# Fitting a minibinder to a Streptomyces phosphopantetheine-binding protein

How do you cover an oily patch that has charges in and around it? That is the problem posed by this site on a phosphopantetheine-binding protein from Streptomyces. Exposed leucines and valines lie among acidic and polar side chains, so a binder must bury the former without stranding the latter.

Target sequence, possibly one domain of the protein: MNQFQKVITDVLSDHFKVDRQLIHSDATFADIRFDSLVLVELALVLENELDIRVADGELRDHMTIAEAAELVAAKKAVL

Starting 88-residue minibinder: MKELLKELEELEKEFEEFADKNREYFGPEEIKLYRQGQRRIQELEKEAKKGKDSLSLSIKIKYLKKAIKRLIDKIREKRALRRRRRRR

A model of the two together, with the target as the first chain:
Amino acid sequence: MNQFQKVITDVLSDHFKVDRQLIHSDATFADIRFDSLVLVELALVLENELDIRVADGELRDHMTIAEAAELVAAKKAVL
Amino acid sequence: MKELLKELEELEKEFEEFADKNREYFGPEEIKLYRQGQRRIQELEKEAKKGKDSLSLSIKIKYLKKAIKRLIDKIREKRALRRRRRRR
């Protein structure tokens, strides 16, 4: 599990109170019943925690936790 | 903790007033977002009434306010865009 997947998992558990047993690489945000407003809230938390920019709509309900971690990793990489 | 509850109650009222005044710009998606936001505010009001971890609650309120502001800004943009499209 990469470091960003751990950060996302911790935010989901601590800030949003998602049961950790529901948080795994292949789970989608729809699987944990995240709605559009909660995804905006998540993006804002991640922007602050990781000092990145997450545009409106970049986090989608069909994305998995692993895909969200890859998105964040790409934003931290400078190439 | 009573300050955080008051802040949430004010947010709830202001958001409702904004939605009422701008109802014509709320399509089905915006109505859904509005309901989700009000439900989230009410969840945090319950936390405030329990008197639990106030620092954690303050942080949650901060981010909820920002998320609600994005919906408000989206509605304002729809209103402005509608005026511009009439120009052509």
């Amino acid at each position: 599990m990469n470091q960003f997947q751990k950060v996302i998992t911790d935010v989901l558990s601590d800030h949003f109170k998602v049961d950790r047993q529901l948080i795994h690489s292949d789970a989608t945000f729809a699987d944990i019943r995240f709605d559009s407003l909660v995804l905006v809230e998540l993006a804002l938390v991640l922007e602050n925690e990781l000092d990145i920019r997450v545009a409106d709509g970049e986090l989608r309900d069909h994305m998995t936790i692993a895909e969200a971690a890859e998105l964040v990793a790409a934003k931290k990489a400078v190439l | 903790m009573k300050e955080l509850l008051k802040e949430l109650e004010e947010l709830e009222k202001e958001f409702e007033e904004f939605a009422d005044k701008n109802r014509e710009y709320f399509g089905p998606e915006e109505i859904k977002l509005y309901r989700q936001g009000q439900r989230r505010i009410q969840e945090l009001e319950k936390e405030a009434k329990k008197g639990k971890d106030s620092l954690s609650l303050s942080i949650k309120i901060k981010y909820l306010k920002k998320a609600i502001k994005r919906l408000i800004d989206k509605i304002r943009e729809k209103r402005a865009l509608r005026r511009r499209r009439r120009r052509r």

Every structure and outcome here is a prediction model's reading of the interface, and none is a laboratory measurement.

The binder meets the target with helices 2 and 3. Each round mutates the working design, the best so far, and is judged against it.

## The polar contacts of helices 2 and 3

Q: Round 1 combines p.Glu29Thr, p.Arg39Glu and p.Arg40Lys in helix 2 with p.Tyr63Gln in helix 3. What happens?

A: The variant badly underperforms in silico and is dropped, with no reliable binding mode. In the starting binder, Glu29 grazes the target's Ser36, while Arg39 and Arg40 form salt bridges with its Asp35 and Glu41. Binder Tyr63 rests on target His15, Leu44, Val45 and Asn48, hydrogen bonding to the last. Reversing a charge and removing a ring could both hurt, but their effects cannot be separated.

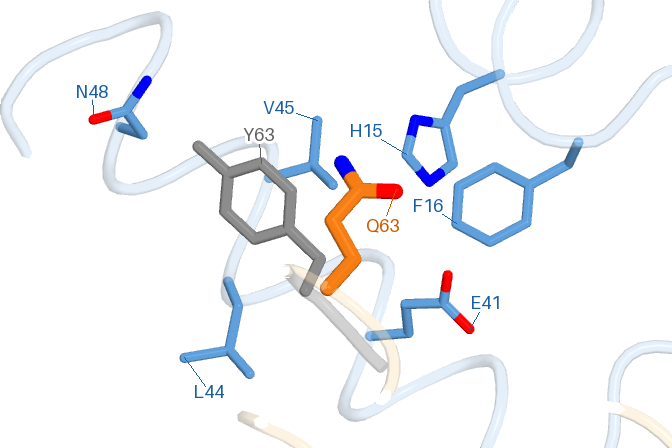
The p.Tyr63Gln variant is laid onto the earlier pose near target His15, Leu44, Val45 and Asn48, with the old side chain gray, the new one orange and target residues blue. Each close-up shows one of several predicted models, with close polar atoms joined by dashes; the discussion ignores those that don't recur across predictions.

Q: Round 2 tries p.Arg70Lys in helix 3. Does the kind of positive charge matter?

A: Predicted binding is stronger, and this becomes the working design. The arginine lies against target Val40 and Leu44 and pairs with target Glu47. Lysine keeps the Leu44 contact but pairs with target Asp56, which may be easier for its shorter side chain to reach.

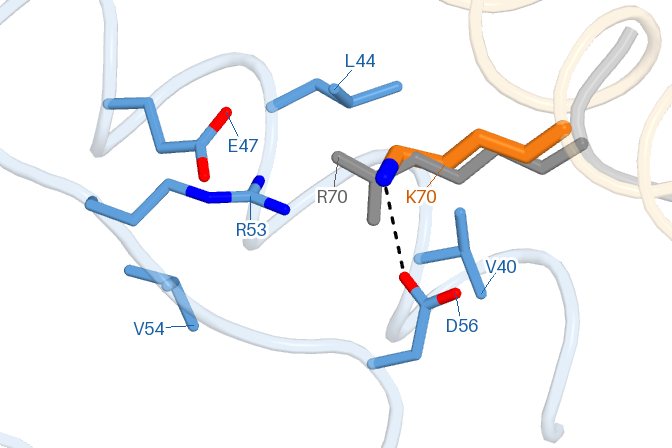
The p.Arg70Lys mutation is shown with target Val40, Leu44, Glu47 and Asp56.

Q: How do p.Arg39Gln, p.Lys60Leu, p.Tyr63Phe and p.Leu64Met fare together in round 3?

A: By the model, the variant is far less likely to bind, and it is discarded without a dependable pose. In the working design, Arg39 now only skims target Asp35, Lys60 leans on target His15, and Leu64 brushes target Leu37 and Glu41. Phenylalanine keeps the ring of binder Tyr63 but lacks the hydroxyl for bonding to target Asn48. That loss is only one suspect among these mutations.

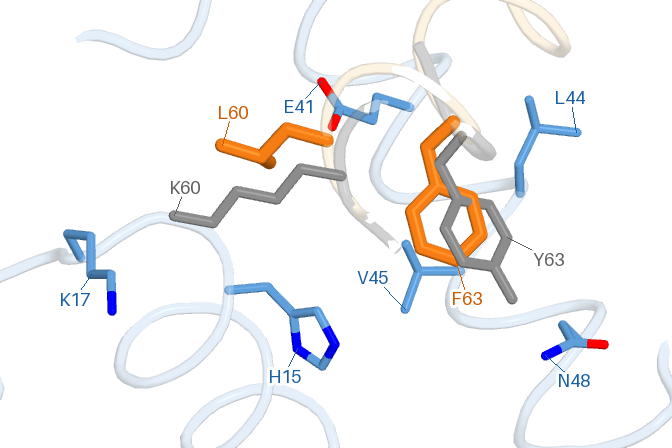
The p.Tyr63Phe and p.Lys60Leu mutations appear with target His15, Lys17, Leu44 and Asn48.

## Around the target's Leu37

Q: What does p.Gly37Val, in helix 2, do in round 4?

A: Predicted binding is essentially unchanged, so glycine stays. Valine turns a glancing contact with target Leu37 into real packing. Binder Arg40 also reaches that leucine, and binder Gln36 gains a hydrogen bond to target Ser36. However, binder Leu33 loses its hold on both target residues, so gains and losses may cancel.

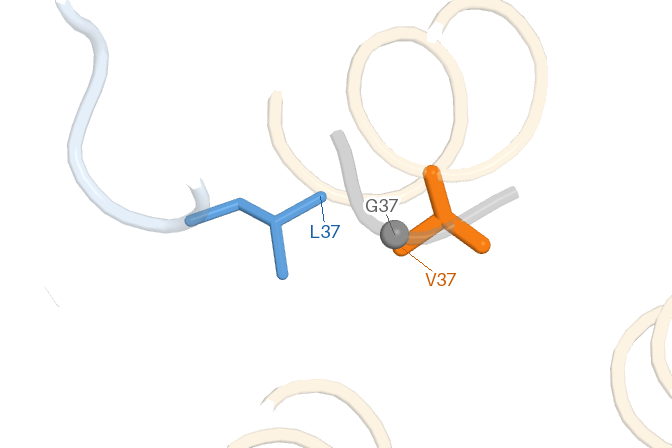
The p.Gly37Val mutation is shown beside target Leu37.

Q: Round 5 pairs p.Leu33Glu in helix 2 with p.Leu64Ile in helix 3. What follows?

A: The pair performs about as well in silico as the working design and is not kept. Glutamate sits against target Ser36 and Leu37 as leucine does, suggesting that this spot need not be strictly hydrophobic. Isoleucine settles against target Glu41, and binder Gln36 and Arg40 gain hydrogen bonds to the target's backbone. More contacts do not necessarily improve a prediction.

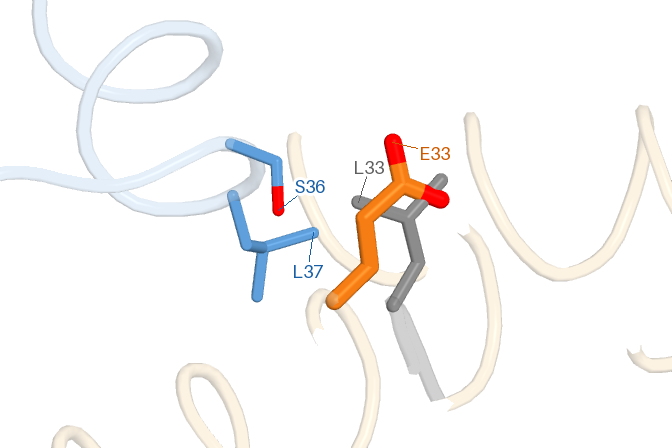
The p.Leu33Glu mutation is drawn with target Ser36 and Leu37.

Q: Round 6 makes p.Arg40Ile in helix 2. How does the model respond?

A: Predicted binding is much weaker, with no trustworthy pose, and arginine stays. Isoleucine cannot replace the salt bridge to target Glu41, and may leave that acid covered without a partner. Because the mutation comes alone, it points directly to this position's importance.

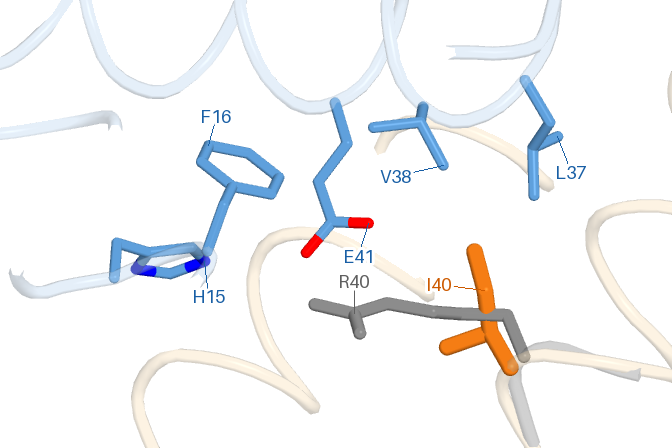
The p.Arg40Ile variant is laid onto the earlier pose near target Phe16, Leu37 and Glu41.

## Along the target's Leu44

Q: What comes of p.Lys66Phe, in helix 3, in round 7?

A: It underperforms by a wide margin in silico and is rejected, as the model finds no convincing complex. The lysine only brushes target Leu44, so lost contacts do not explain the result. A rigid ring may fit poorly here.

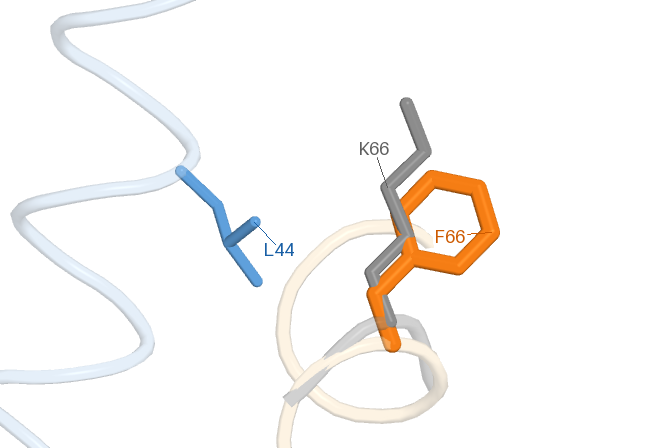
The p.Lys66Phe mutation is shown near target Leu44.

Q: Round 8 joins p.Gly37Ile in helix 2 to p.Tyr63Met in helix 3. Where does that lead?

A: The model rates binding as far less likely, with no reliable pose, and neither mutation is kept. Methionine lacks the flat ring that covers target His15, Leu44 and Val45, and the hydroxyl that bonds to target Asn48. Since valine is tolerated at binder position 37, the tyrosine's loss is the likelier cause, although isoleucine could crowd target Leu37.

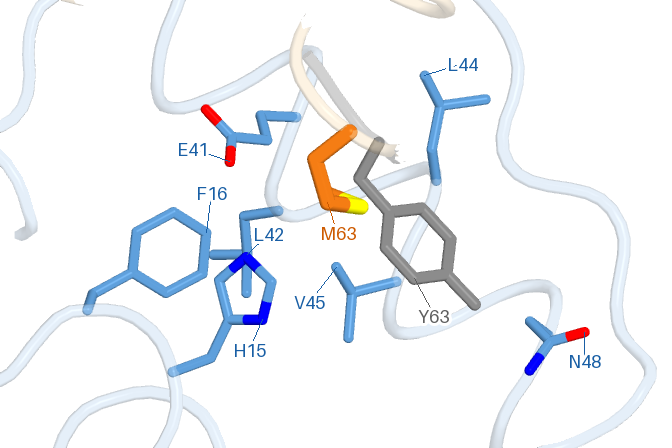
The p.Tyr63Met variant is laid onto the earlier pose among target His15, Leu44, Val45 and Asn48.

Q: In round 9, helix 3 takes p.Lys70Glu. What is the result?

A: Predicted binding falls sharply, no pose is dependable, and lysine stays. Glutamate puts a negative charge where lysine pairs with target Asp56 and arginine paired with target Glu47. Repulsion from these acids is a plausible cause.

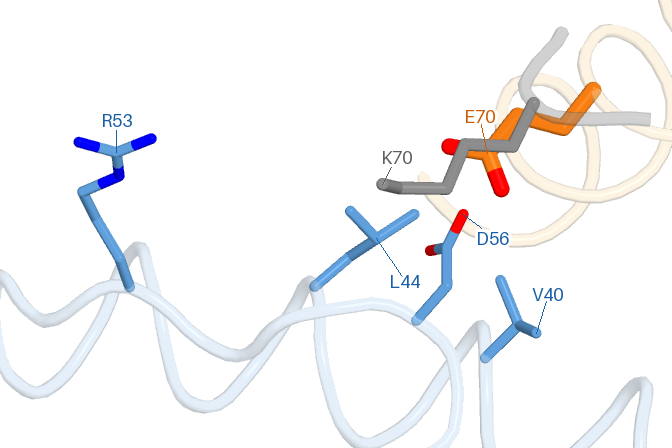
The p.Lys70Glu mutation appears with target Val40, Leu44 and Asp56.

Q: Round 10 tests p.Lys66Leu in helix 3. How does it compare?

A: By the model, it is about equally likely to bind, and the working design stands. Leucine grazes target Leu44 just as lysine does, while binder Gln36 gains a hydrogen bond to the backbone of target Ser36. The charge at binder position 66 seems dispensable, so phenylalanine's trouble is more probably its size or shape.

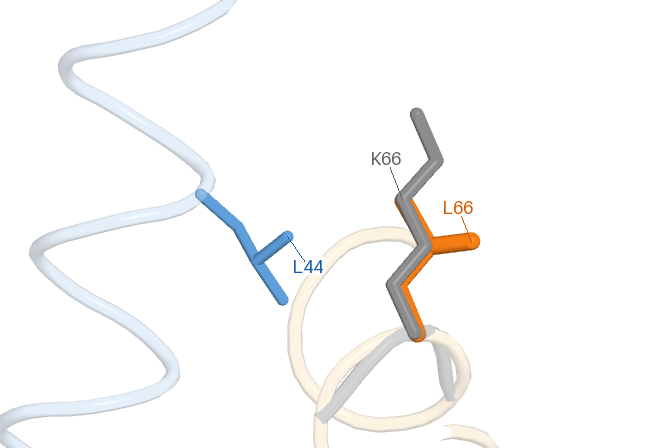
The p.Lys66Leu mutation is drawn near target Leu44.

## From the target's His15 to its Asp35

Q: Round 11 shortens a helix 3 side chain with p.Lys60Ala. What is the effect?

A: Predicted binding is weaker, so lysine remains. Alanine removes a positive charge near target Lys17, but gives up packing on target His15, only skimming it and target Glu41. Binder Ala67 and Lys70 gain contacts with target Leu37 and Val40, respectively, without making up the difference. Covering the histidine appears to be worth the nearby like charge.

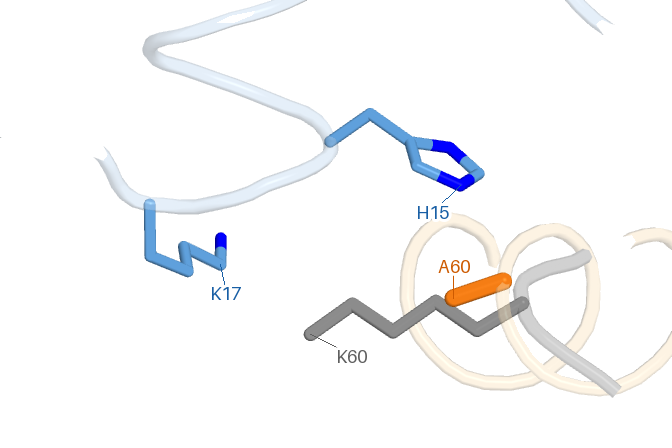
The p.Lys60Ala mutation is shown with target His15 and Lys17.

Q: Round 12 shortens another with p.Leu64Ala. How does this one fare?

A: It outperforms the working design in silico and replaces it. Leucine only brushes target Leu37 and Glu41, and alanine only the latter, but their neighbours gain. Binder Tyr63 now packs against target Glu41, binder Ala67 meets target Leu37, and binder Gln36 bonds to the backbone of target Ser36. The smaller side chain may let the helix settle closer.

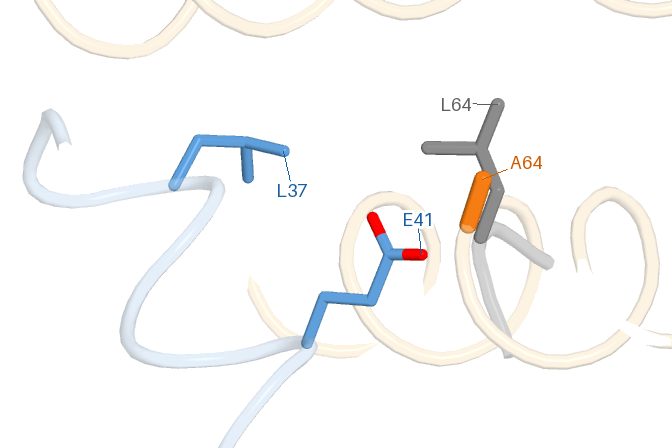
The p.Leu64Ala mutation appears with target Leu37 and Glu41.

Q: What do p.Gln36Asp in helix 2 and p.Ser56Tyr in helix 3 bring in round 13?

A: Together they make binding more likely, by the model, and both are carried forward. Aspartate keeps the packing on target Asp35, despite their shared charge, and the backbone hydrogen bond to target Ser36. It trades a hydrogen bond to target Leu37 for packing there, and binder Arg40 also meets that leucine. Binder position 56 has no lasting target contact before or after, but neither mutation can be credited alone.

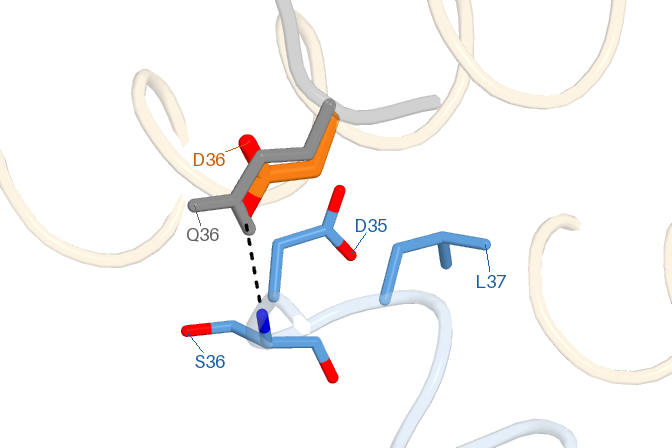
The p.Gln36Asp mutation is drawn with target Asp35, Ser36 and Leu37.

## The rim and the scaffold behind it

Q: Round 14 places p.Arg23Pro in helix 1. Does the prediction move?

A: The variant underperforms in silico and is set aside. Neither residue keeps contact with the target, yet binder Leu33 loses target Leu37, binder Asp36 loses its bond to target Ser36, and binder Lys70 leaves target Leu44. Proline disrupts helical hydrogen bonding and may shift the scaffold supporting these contacts.

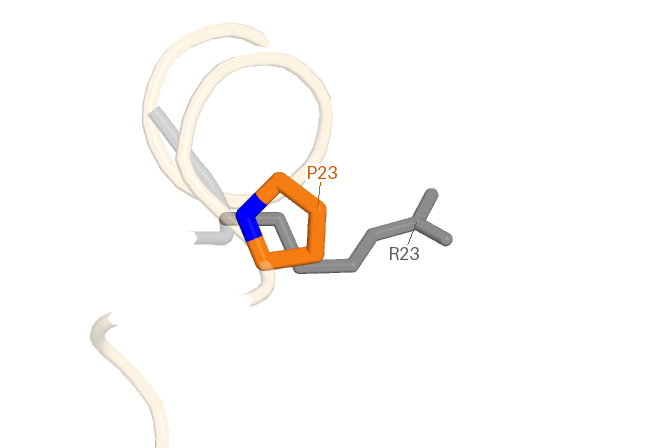
The p.Arg23Pro mutation is shown, with no target residue close enough to draw.

Q: Round 15 combines p.Arg39Lys in helix 2 and p.Ile59Asn in helix 3. What changes?

A: Predicted binding stays about level, and the pair is not adopted. Binder Arg39, which is again forming a salt bridge with target Asp35, gives way to a lysine that only grazes it. Asparagine skims target His15 as isoleucine does. The bridge seems optional, at least in this combination.

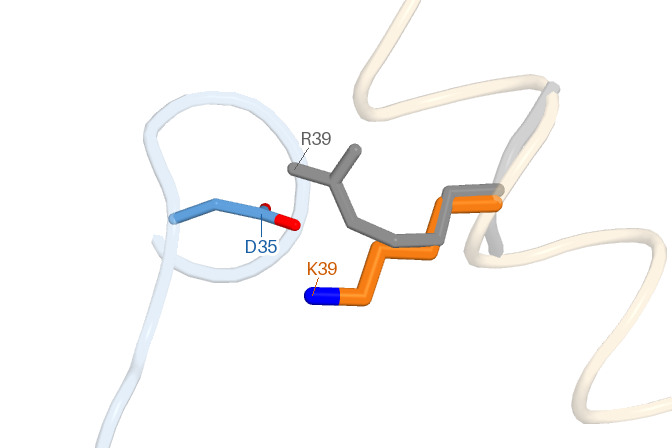
The p.Arg39Lys mutation appears beside target Asp35.

Q: In round 16, p.Ile59Asn comes with p.Glu30Asp, p.Lys49Arg and p.Lys50Glu in helix 2. How does the set do?

A: Predicted binding is stronger, and all four enter the working design. Binder position 59 still only brushes target His15, and the others have no lasting target contact before or after. The contacts do not explain the gain, and no single mutation can claim it.

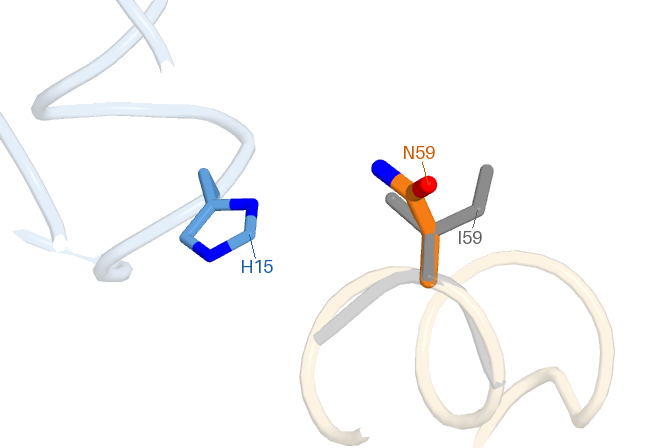
The p.Ile59Asn mutation is drawn near target His15.

Q: Round 17 alters the binder's N-terminus with p.Met1Asn. What does the model make of it?

A: Binding is about as likely as before, by the model, so methionine stays. Neither residue holds a contact with the target. A salt bridge appears between binder Glu47 and target Lys17, without an evident benefit.

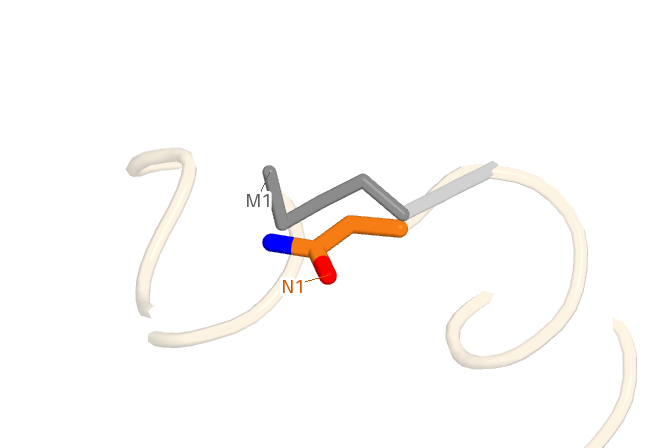
The p.Met1Asn mutation is shown, with no target residue within drawing range.

## The whole interface

The best design comes from round 16. It far outperforms the start in silico and has a confidently predicted interface. It carries p.Glu30Asp, p.Gln36Asp, p.Lys49Arg, p.Lys50Glu, p.Ser56Tyr, p.Ile59Asn, p.Leu64Ala and p.Arg70Lys.

Final sequence: MKELLKELEELEKEFEEFADKNREYFGPEDIKLYRDGQRRIQELEKEAREGKDSLYLSNKIKYAKKAIKKLIDKIREKRALRRRRRRR

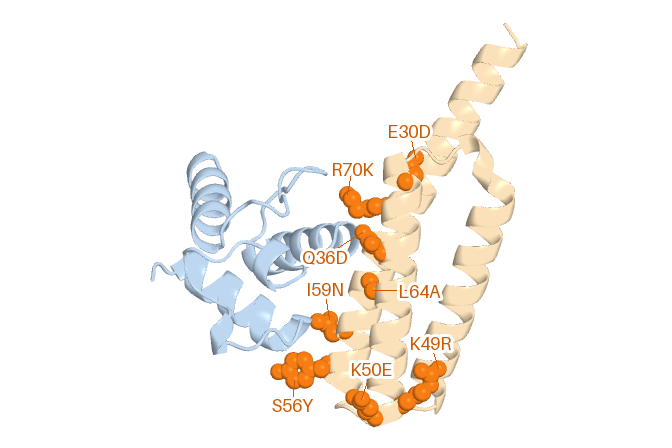
The final complex shows the target in pale blue and the binder in pale orange, with side chains that differ from the start as orange spheres.

The predictions favor positive side chains that both pack and pair with an acid. Binder Arg40 lies on target Phe16 and Leu37 and bridges to Glu41, while binder Lys70 lies on target Val40 and Leu44 and bridges to Asp56. Binder Tyr63 spans target His15, Glu41, Leu44, Val45 and Asn48. Every variant replacing it does far worse, though it is never mutated alone.

Around these, the model prefers the long Lys60 to alanine over target His15, and a small residue at binder position 64. Binder Ala67, never varied, nestles against target Leu37, Val40 and Glu41. Binder Leu33, Asp36 and Arg39 cover the stretch from target Asp35 to Leu37, where the chemistry appears more flexible.

On the binder, the predictions argue against isoleucine in place of Arg40, an acid at position 70, a bulky ring at position 66 and proline at position 23. They favor covering this oily patch with side chains that also satisfy its polar neighbours.